# Substitutions in an antibody Fv against a Bacillus DUF4176 protein

The target was a DUF4176 domain-containing protein from Bacillus, possibly a single domain of it.

Target sequence: MKVIVESIETKGENLFVVGNLKAYQVYGYLIDADVYFELGPSFKGRFYFPGEQEMSFSKAEKKIRELFTEQKGD

Starting antibody Fv: VH: QVQLVQSGAEVKKPGASVKVSCKASGYSVTERSVHWVRQAPGQGLEWMGRINPTLGTAKYAPRLQDRVTMTRDTSTSTVYMELSSLRSEDTAVYYCARLDRLHNNYWGQGTTVTVSS VL: DVVMTQSPLSLPVTLGQPASISCKSSQSLESDDGITYLNWFQQRPGQSPRRLIYWASKRDSGVPDRFSGSGSGTDFTLKISRVEAEDVGVYYCMQRLDNPVTFGQGTRLEIK

Folding the sequences together gives this model.
């Protein structure tokens, strides 16, 4: 399986004090990616990861891969 | 076939602003991010930033982030780059481009911006 | 930022002879999936850049097979097996592993 992240965007809101912008609060990340499976299927998707403090191409690819990776049991 | 068509050449005075348009045809502009790259005369390529046309969100090169704004109009399949507080060193050809990590790359024809007093 | 360094910056070549351009990155361009995010571009005089090579070694559609890319990690090479008159221009490497997008300084290929 290959994951090709094309964009990483923050999702959040502006925080105002007395009508003035004071900060931007990040709630999560929106990720556009292409996913290719070994048997030939592929799709283009948008993924949302709430609660993340930071995001990179490498981290996003890893998190998306984990969504489709079979969990090993004991 | 995919094309990126840019607005025409501009001559500006120092301190002014310039807004360059880039119209996508042959695909929906909302499918991929659009990047802006400039090239001063006789110099190399400098990445300015990119816009996600679906979300309207942008990421800018740190050297330019206080002077550059990127926007889009999805109804006309067009993205814009505006550079303010122009200086003579901003004289360059400005390109819009798709710089996909997997898919094809496409470049606009370039827009010459000349900043002179 | 990932720094991209090209050599040589000027490359005079005799028609029909091979040419080789080096690009080095300040960090590995390989992803966890084994993809190397290194591109090569050609800019002919008066034209927009055109991608020749992606993923270090894959030729883009319509690119002649005399162009080839190789390398991994931090060291990359663009080769032209036999230079033609239409190959005159400036060649850039570019990384897409991480933002910001960064380019090499360019290599000007000229016919002697």
């Amino acid at each position: 399986m290959k994951v090709i992240v094309e964009s990483i965007e923050t999702k959040g809101e502006n925080l105002f004090v007395v009508g003035n912008l004071k900060a931007y609060q990040v709630y999560g990340y929106l990720i556009d990616a292409d996913v290719y499976f070994e048997l030939g299927p592929s799709f283009k998707g948008r993924f949302y990861f709430p609660g993340e403090q930071e995001m990179s191409f490498s981290k996003a690819e890893k998190k998306i891969r984990e969504l489709f990776t079979e969990q090993k049991g004991d | 076939q995919v094309q990126l068509v840019q607005s025409g050449a501009e001559v500006k005075k120092p301190g002014a602003s310039v807004k360059v348009s880039c119209k996508a045809s042959g695909y929906s502009v909302t499918e991929r991010s659009v990047h802006w790259v400039r090239q001063a005369p006789g110099q190399g390529l400098e990445w300015m930033g990119r816009i996600n046309p679906t979300l309207g969100t942008a990421k800018y090169a740190p050297r330019l982030q206080d002077r550059v704004t990127m926007t889009r109009d999805t109804s006309t399949s067009t993205v814009y780059m505006e550079l303010s507080s122009l200086r003579s060193e901003d004289t360059a050809v400005y390109y819009c481009a798709r710089l996909d990590r997997l898919h094809n790359n496409y470049w606009g024809q370039g827009t010459t911006v000349t900043v002179s007093s | 930022d990932v720094v991209m360094t090209q050599s040589p910056l000027s490359l005079p070549v005799t028609l029909g002879q091979p040419a080789s351009i080096s690009c080095k990155s300040s960090q590995s361009l390989e992803s966890d999936d084994g993809i190397t995010y290194l591109n090569w571009f050609q800019q002919r005089p008066g034209q927009s850049p055109r991608r020749l090579i992606y993923w270090a070694s894959k030729r883009d559609s319509g690119v002649p097979d005399r162009f080839s890319g190789s390398g991994s990690g931090t060291d990359f090479t663009l080769k032209i097996s036999r230079v033609e008159a239409e190959d005159v221009g400036v060649y850039y490497c570019m990384q897409r592993l991480d933002n910001p997008v960064t380019f090499g300084q360019g290599t000007r290929l000229e016919i002697k």

Nothing here was measured experimentally: all structures and binding effects are computational predictions. Antibody residues carry H: for the heavy chain or L: for the light chain, and target residues have no prefix. Numbering is sequential along each chain.

## The site

The site combined a strand running from Lys2 to Glu9, further strand residues including Asp32, Asp34, Tyr36, Lys44 and Arg46, and a helical patch with Phe57, Ser58, Glu61 and Arg65. The heavy chain mainly faced the strands, while the light chain met the helical patch and the first strand's beginning. Each step altered the parent sequence, meaning the best design up to that point.

## Step 1: H:T57L

H:T57L, in CDR-H2, left predicted affinity about the same and was not kept. The threonine had hydrogen-bonded to Glu9, whereas leucine, with no hydroxyl, only grazed Glu9, Thr10 and Tyr24. That bond therefore seemed to contribute little.

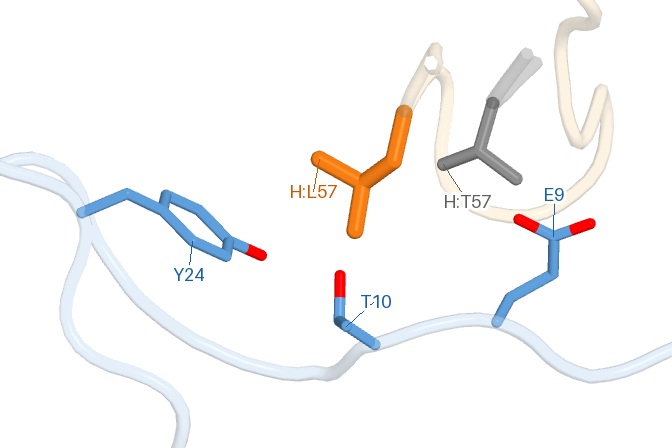
H:T57L with Glu9, Thr10 and Tyr24, showing the old side chain in gray, the new one in orange and target residues in blue. These views use one predicted model apiece and draw its polar contacts as dashes; only those that persist from model to model count as bonds in the text.

## Step 2: H:L55V

Computed binding held steady with H:L55V in CDR-H2, and the parent sequence stayed. Leucine had rested against Glu9 and Leu30; the shorter valine kept only Glu9. New contacts, from H:Thr54 to Arg46 by a hydrogen bond and from H:Asp100 to Glu6, may have compensated.

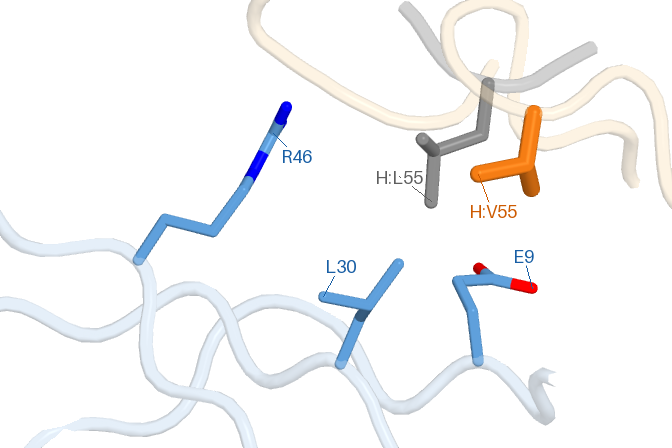
H:L55V with target Glu9, Leu30 and Arg46.

## Step 3: H:L102P

The CDR-H3 variant H:L102P was predicted to bind more weakly and was dropped. Leucine had lain against Ile4 and Tyr36, with its backbone hydrogen-bonded to Glu6. The variant could not be placed reliably. Proline restricts the backbone and lacks an amide hydrogen, so it may have distorted the loop.

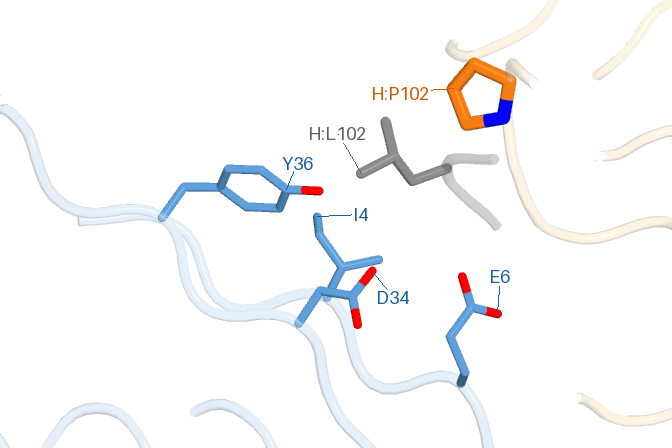
H:L102P laid onto the parent's pose, with target Ile4, Glu6, Asp34 and Tyr36.

## Step 4: H:R101E

Predicted affinity fell with H:R101E in CDR-H3, which was set aside. Arginine had formed a salt bridge with Glu61, leaned on Phe57 and hydrogen-bonded to the Val5 backbone, while its own backbone bonded to Glu6. The variant's placement was uncertain, but reversing the charge plausibly turned attraction to Glu61 into repulsion.

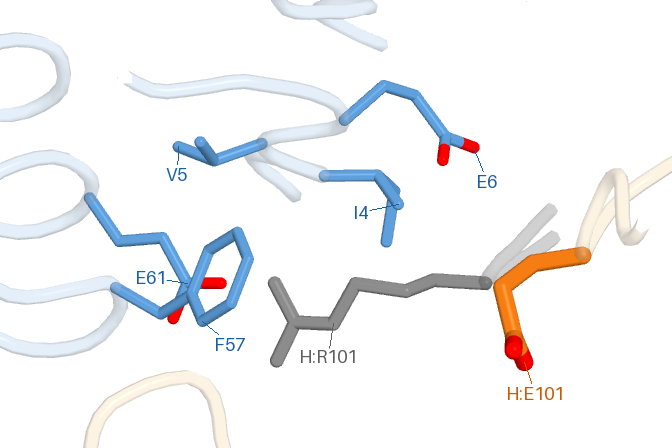
H:R101E laid onto the parent's pose, with target Ile4, Val5, Glu6, Phe57 and Glu61.

## Step 5: L:D98T

L:D98T, in CDR-L3, came out behind in the prediction and was not kept. Aspartate had only brushed Phe57, and the threonine variant gave no dependable structure of the complex. So marginal a contact did not explain the loss.

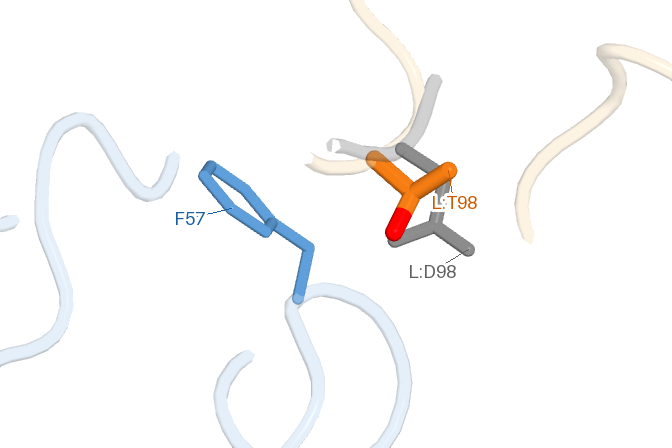
L:D98T with target Phe57.

## Step 6: L:S31Q

With L:S31Q in CDR-L1, predicted binding was essentially unchanged, as the parent sequence remained the best. Serine had scarcely reached Glu61; the longer glutamine settled against Phe57 and Ser58. Elsewhere, heavy-chain hydrogen bonds to Asp32 and Tyr36 appeared, while the salt bridge from L:Asp33 to Arg65 was among the losses. These shifts may have cancelled out.

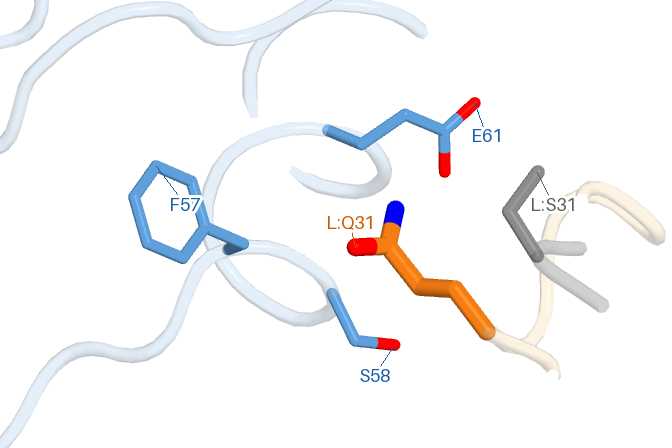
L:S31Q with target Phe57, Ser58 and Glu61.

## Step 7: L:N99E

Predicted affinity rose with L:N99E in CDR-L3, and this variant became the parent sequence. Both asparagine and glutamate lay against Phe57, so the local contact did not explain the gain. Farther away, H:Asn52 gained a hydrogen bond to Asp32 and H:Leu55 met Arg46, while H:Leu102 lost its backbone bond to Glu6 and L:Trp55 left Ile4. The Fv may have settled a little differently.

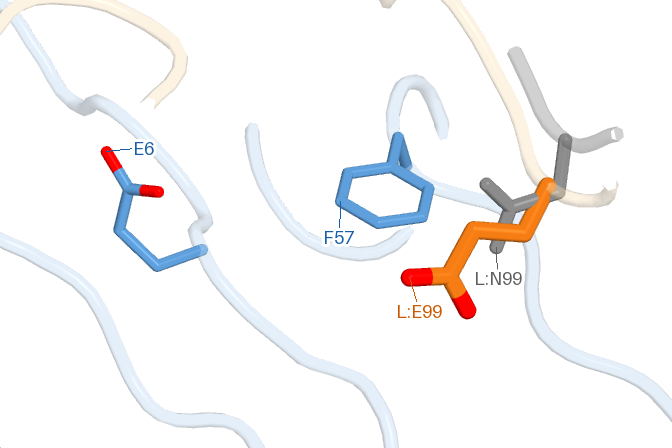
L:N99E with target Glu6 and Phe57.

## Step 8: H:R101S

H:R101S made the antibody less likely to bind, by the model, and was discarded. No trustworthy arrangement emerged. Small and neutral, serine presumably could neither span Val5 and Phe57 nor pair with Glu61 as the CDR-H3 arginine had.

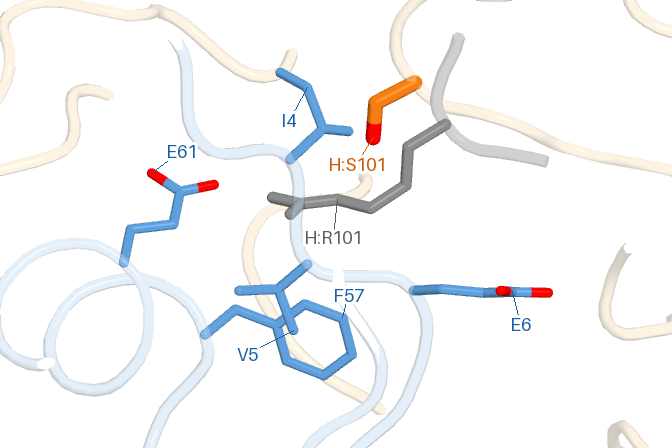
H:R101S with target Ile4, Val5, Glu6, Phe57 and Glu61.

## Step 9: H:D100N

Computed binding went down with H:D100N in CDR-H3, so aspartate stayed. It had sat near the likewise negative Glu6, and neutral asparagine touched Glu6 without that repulsion. L:Trp55 regained Ile4, while H:Glu31 lost a backbone hydrogen bond to Lys44. Relieving an apparent charge conflict did not help, and the contacts gave no clear reason.

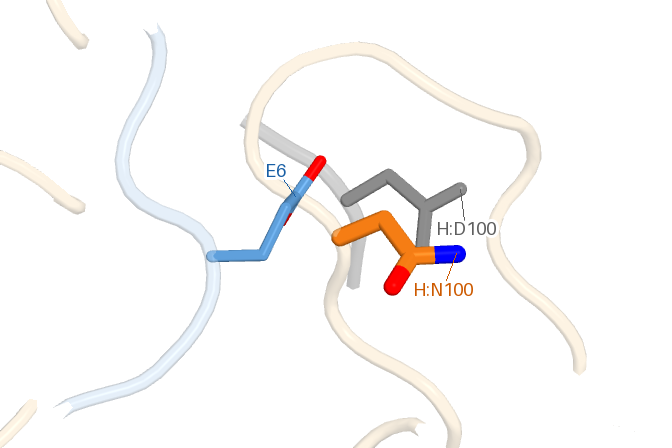
H:D100N with target Glu6.

## Step 10: H:R101F

H:R101F came out far behind in the prediction and was rejected. Its position on the target was unresolved. Phenylalanine could in principle stack with Phe57, but it offers neither a charge for Glu61 nor a side-chain donor for Val5, and its rigid ring may have fitted poorly.

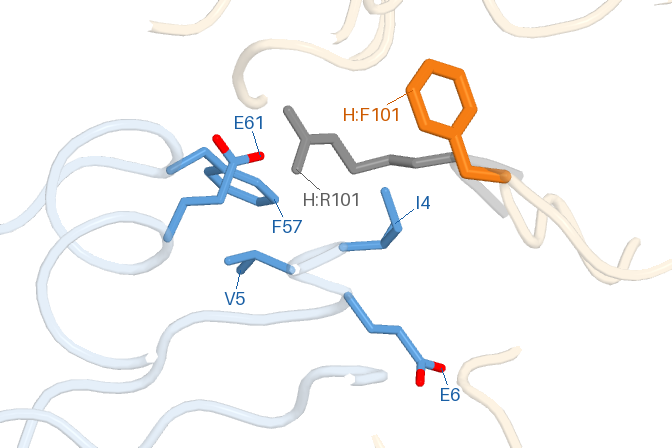
H:R101F with target Ile4, Val5, Glu6, Phe57 and Glu61.

## Step 11: H:D100A

The H:D100A variant was predicted to bind more weakly and was not kept. Alanine removed the negative charge near Glu6 and made only glancing contact with it. Since both neutral replacements lost ground, aspartate may have had a role the target contacts did not reveal, such as shaping CDR-H3.

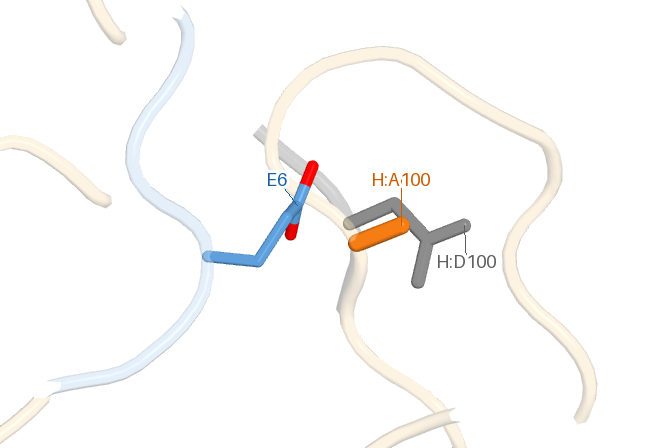
H:D100A with target Glu6.

## Step 12: L:I35V

L:I35V, in CDR-L1, came out level in the prediction, leaving the parent sequence in place. Isoleucine had skimmed Lys2 and Ile4; valine made no consistent target contact, although L:Trp55 now met Lys2. The lost methyl group appeared dispensable.

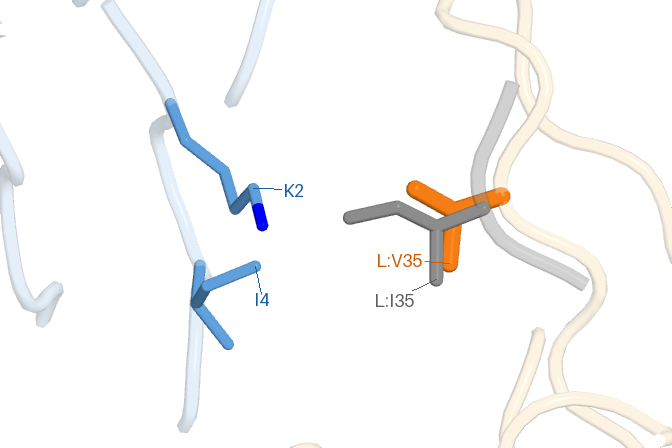
L:I35V with target Lys2 and Ile4.

## Step 13: L:D32N

Predicted affinity hardly moved with L:D32N in CDR-L1, which was not carried forward. Aspartate had only brushed Ser58, whereas asparagine hydrogen-bonded to its backbone and side chain. Such bonds replace bonds to water, which may be why they brought no net gain.

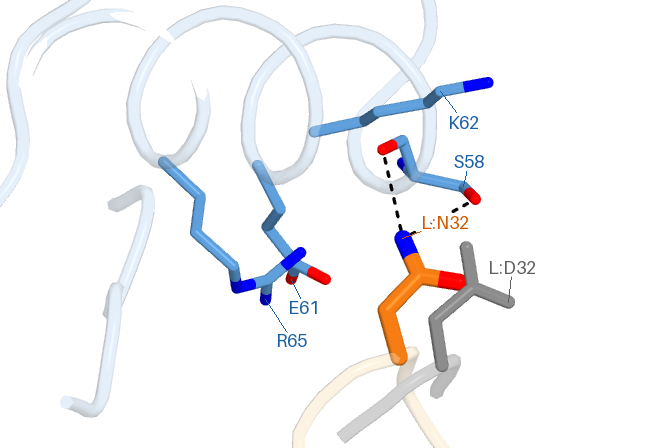
L:D32N with target Ser58, Glu61, Lys62 and Arg65.

## Step 14: L:D33Q

The CDR-L1 variant L:D33Q was predicted to bind more tightly and became the parent sequence. Aspartate had formed a salt bridge with Arg65, at the price of lying near the negative Glu61. Glutamine hydrogen-bonded to Glu61 and the Val3 backbone and nestled against Lys2, Val3 and Arg65. L:Tyr37 also gained a hydrogen bond to Glu61. A neutral amide, able to donate and accept, probably suited this patch of mixed charge better.

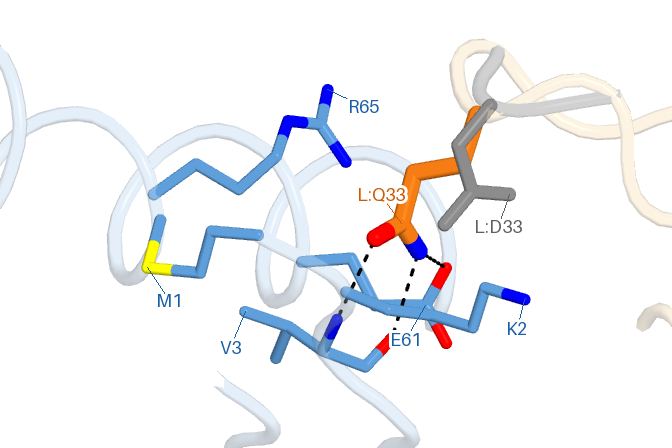
L:D33Q with target Met1, Lys2, Val3, Glu61 and Arg65.

## Step 15: H:T54D

Computed binding went up with H:T54D in CDR-H2, and the substitution joined the parent sequence. Threonine had made only slight contact with Arg46, while aspartate formed a salt bridge with it. No other contact changed, making this charge pair the likely cause.

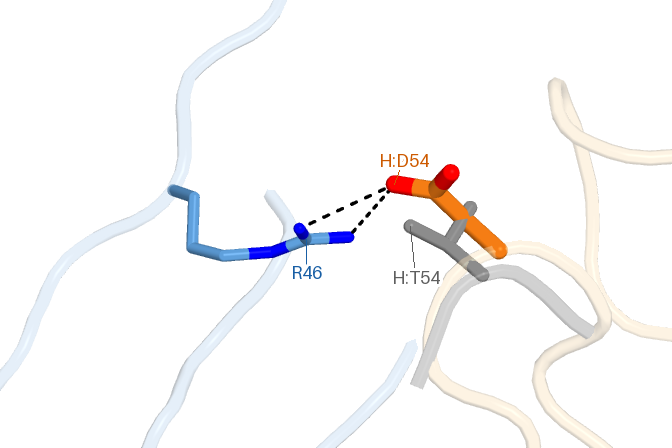
H:T54D with target Arg46.

## Step 16: H:R101T

With H:R101T, predicted affinity fell, and arginine was retained. Threonine rested on Ile4 but lost the links to Val5, Glu6, Phe57 and Glu61, and H:Asn52 lost its bonds to Ser7 and Glu9. L:Ser31 bonded to Glu61 and L:Arg96 paired with Glu6, apparently without making up the difference.

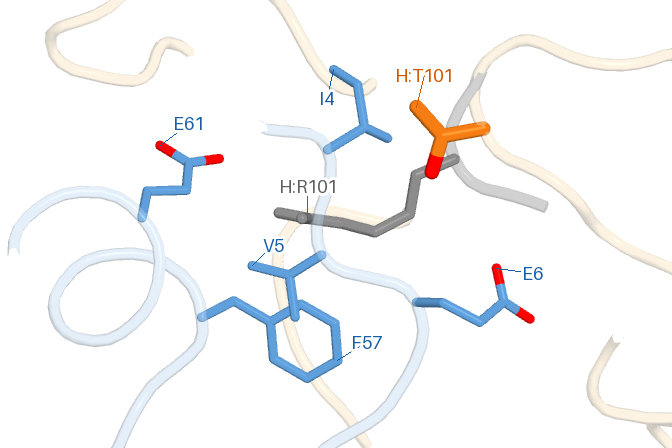
H:R101T with target Ile4, Val5, Glu6, Phe57 and Glu61.

## Step 17: H:N52E

The CDR-H2 variant H:N52E was less likely to bind, by the model, and was dropped. Asparagine had hydrogen-bonded to Ser7, Glu9 and Asp32; glutamate merely lay along Ser7, Ile8 and Glu9. The salt bridges from H:Arg32 to Asp34 and H:Arg50 to Glu9 also disappeared. A longer, negative side chain among the target's acids probably disturbed the surrounding network.

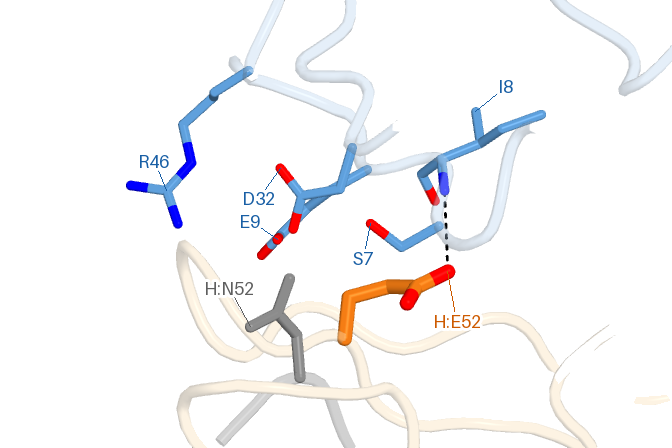
H:N52E with target Ser7, Ile8, Glu9, Asp32 and Arg46.

## Step 18: H:L102E

H:L102E, in CDR-H3, left computed binding about where it was and was not adopted. Leucine had contacted Ile4 and Tyr36. Glutamate gave up Ile4 but stayed against Tyr36, hydrogen-bonded to it and formed a salt bridge with Lys2. Some contacts with Glu6 shifted from H:Arg101 to H:Arg32 and H:Ser33. Polar gains seemed to balance the lost hydrophobic contact.

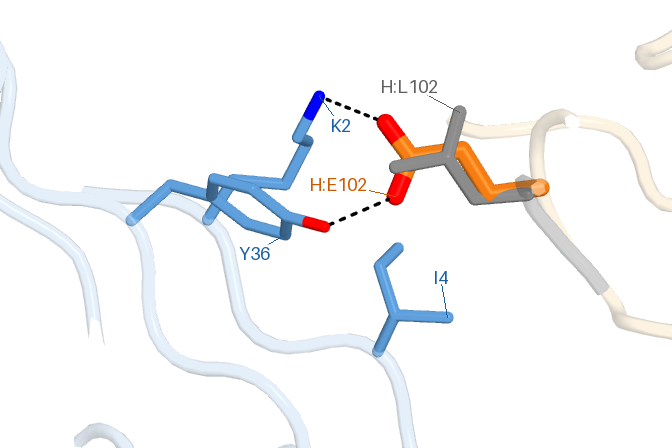
H:L102E with target Lys2, Ile4 and Tyr36.

## The final design

The best design carried L:N99E, L:D33Q and H:T54D. It came out far ahead of the start in the prediction, with moderate confidence in its modelled interface.

Final sequence: VH: QVQLVQSGAEVKKPGASVKVSCKASGYSVTERSVHWVRQAPGQGLEWMGRINPDLGTAKYAPRLQDRVTMTRDTSTSTVYMELSSLRSEDTAVYYCARLDRLHNNYWGQGTTVTVSS VL: DVVMTQSPLSLPVTLGQPASISCKSSQSLESDQGITYLNWFQQRPGQSPRRLIYWASKRDSGVPDRFSGSGSGTDFTLKISRVEAEDVGVYYCMQRLDEPVTFGQGTRLEIK

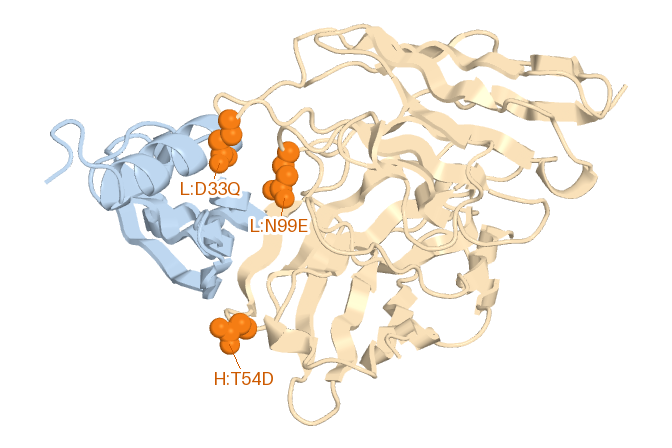
The final complex, with the target pale blue, the antibody pale orange and the side chains from L:N99E, L:D33Q and H:T54D as orange spheres.

## What this target wants from a binder

The predictions favored arginine at H:101, reaching Val5, Phe57 and Glu61, and asparagine at H:52, hydrogen-bonding among Ser7, Glu9 and Asp32. They also favored aspartate at H:54 opposite Arg46, and neutral glutamine at L:33 between Glu61 and Arg65. Acidic side chains were preferred at H:100, L:98 and L:99, for reasons the contacts left open. H:Arg32 and H:Arg50 supplied salt bridges to Asp34 and Glu9 but were never varied.

H:102 accepted leucine or glutamate beside Tyr36, and the substitutions tried at H:55, H:57, L:31, L:32 and L:35 made little predicted difference. The predictions argued against proline at H:102, glutamate at H:52, neutralizing H:Asp100 or L:Asp98, and every tested replacement of H:Arg101, phenylalanine most of all.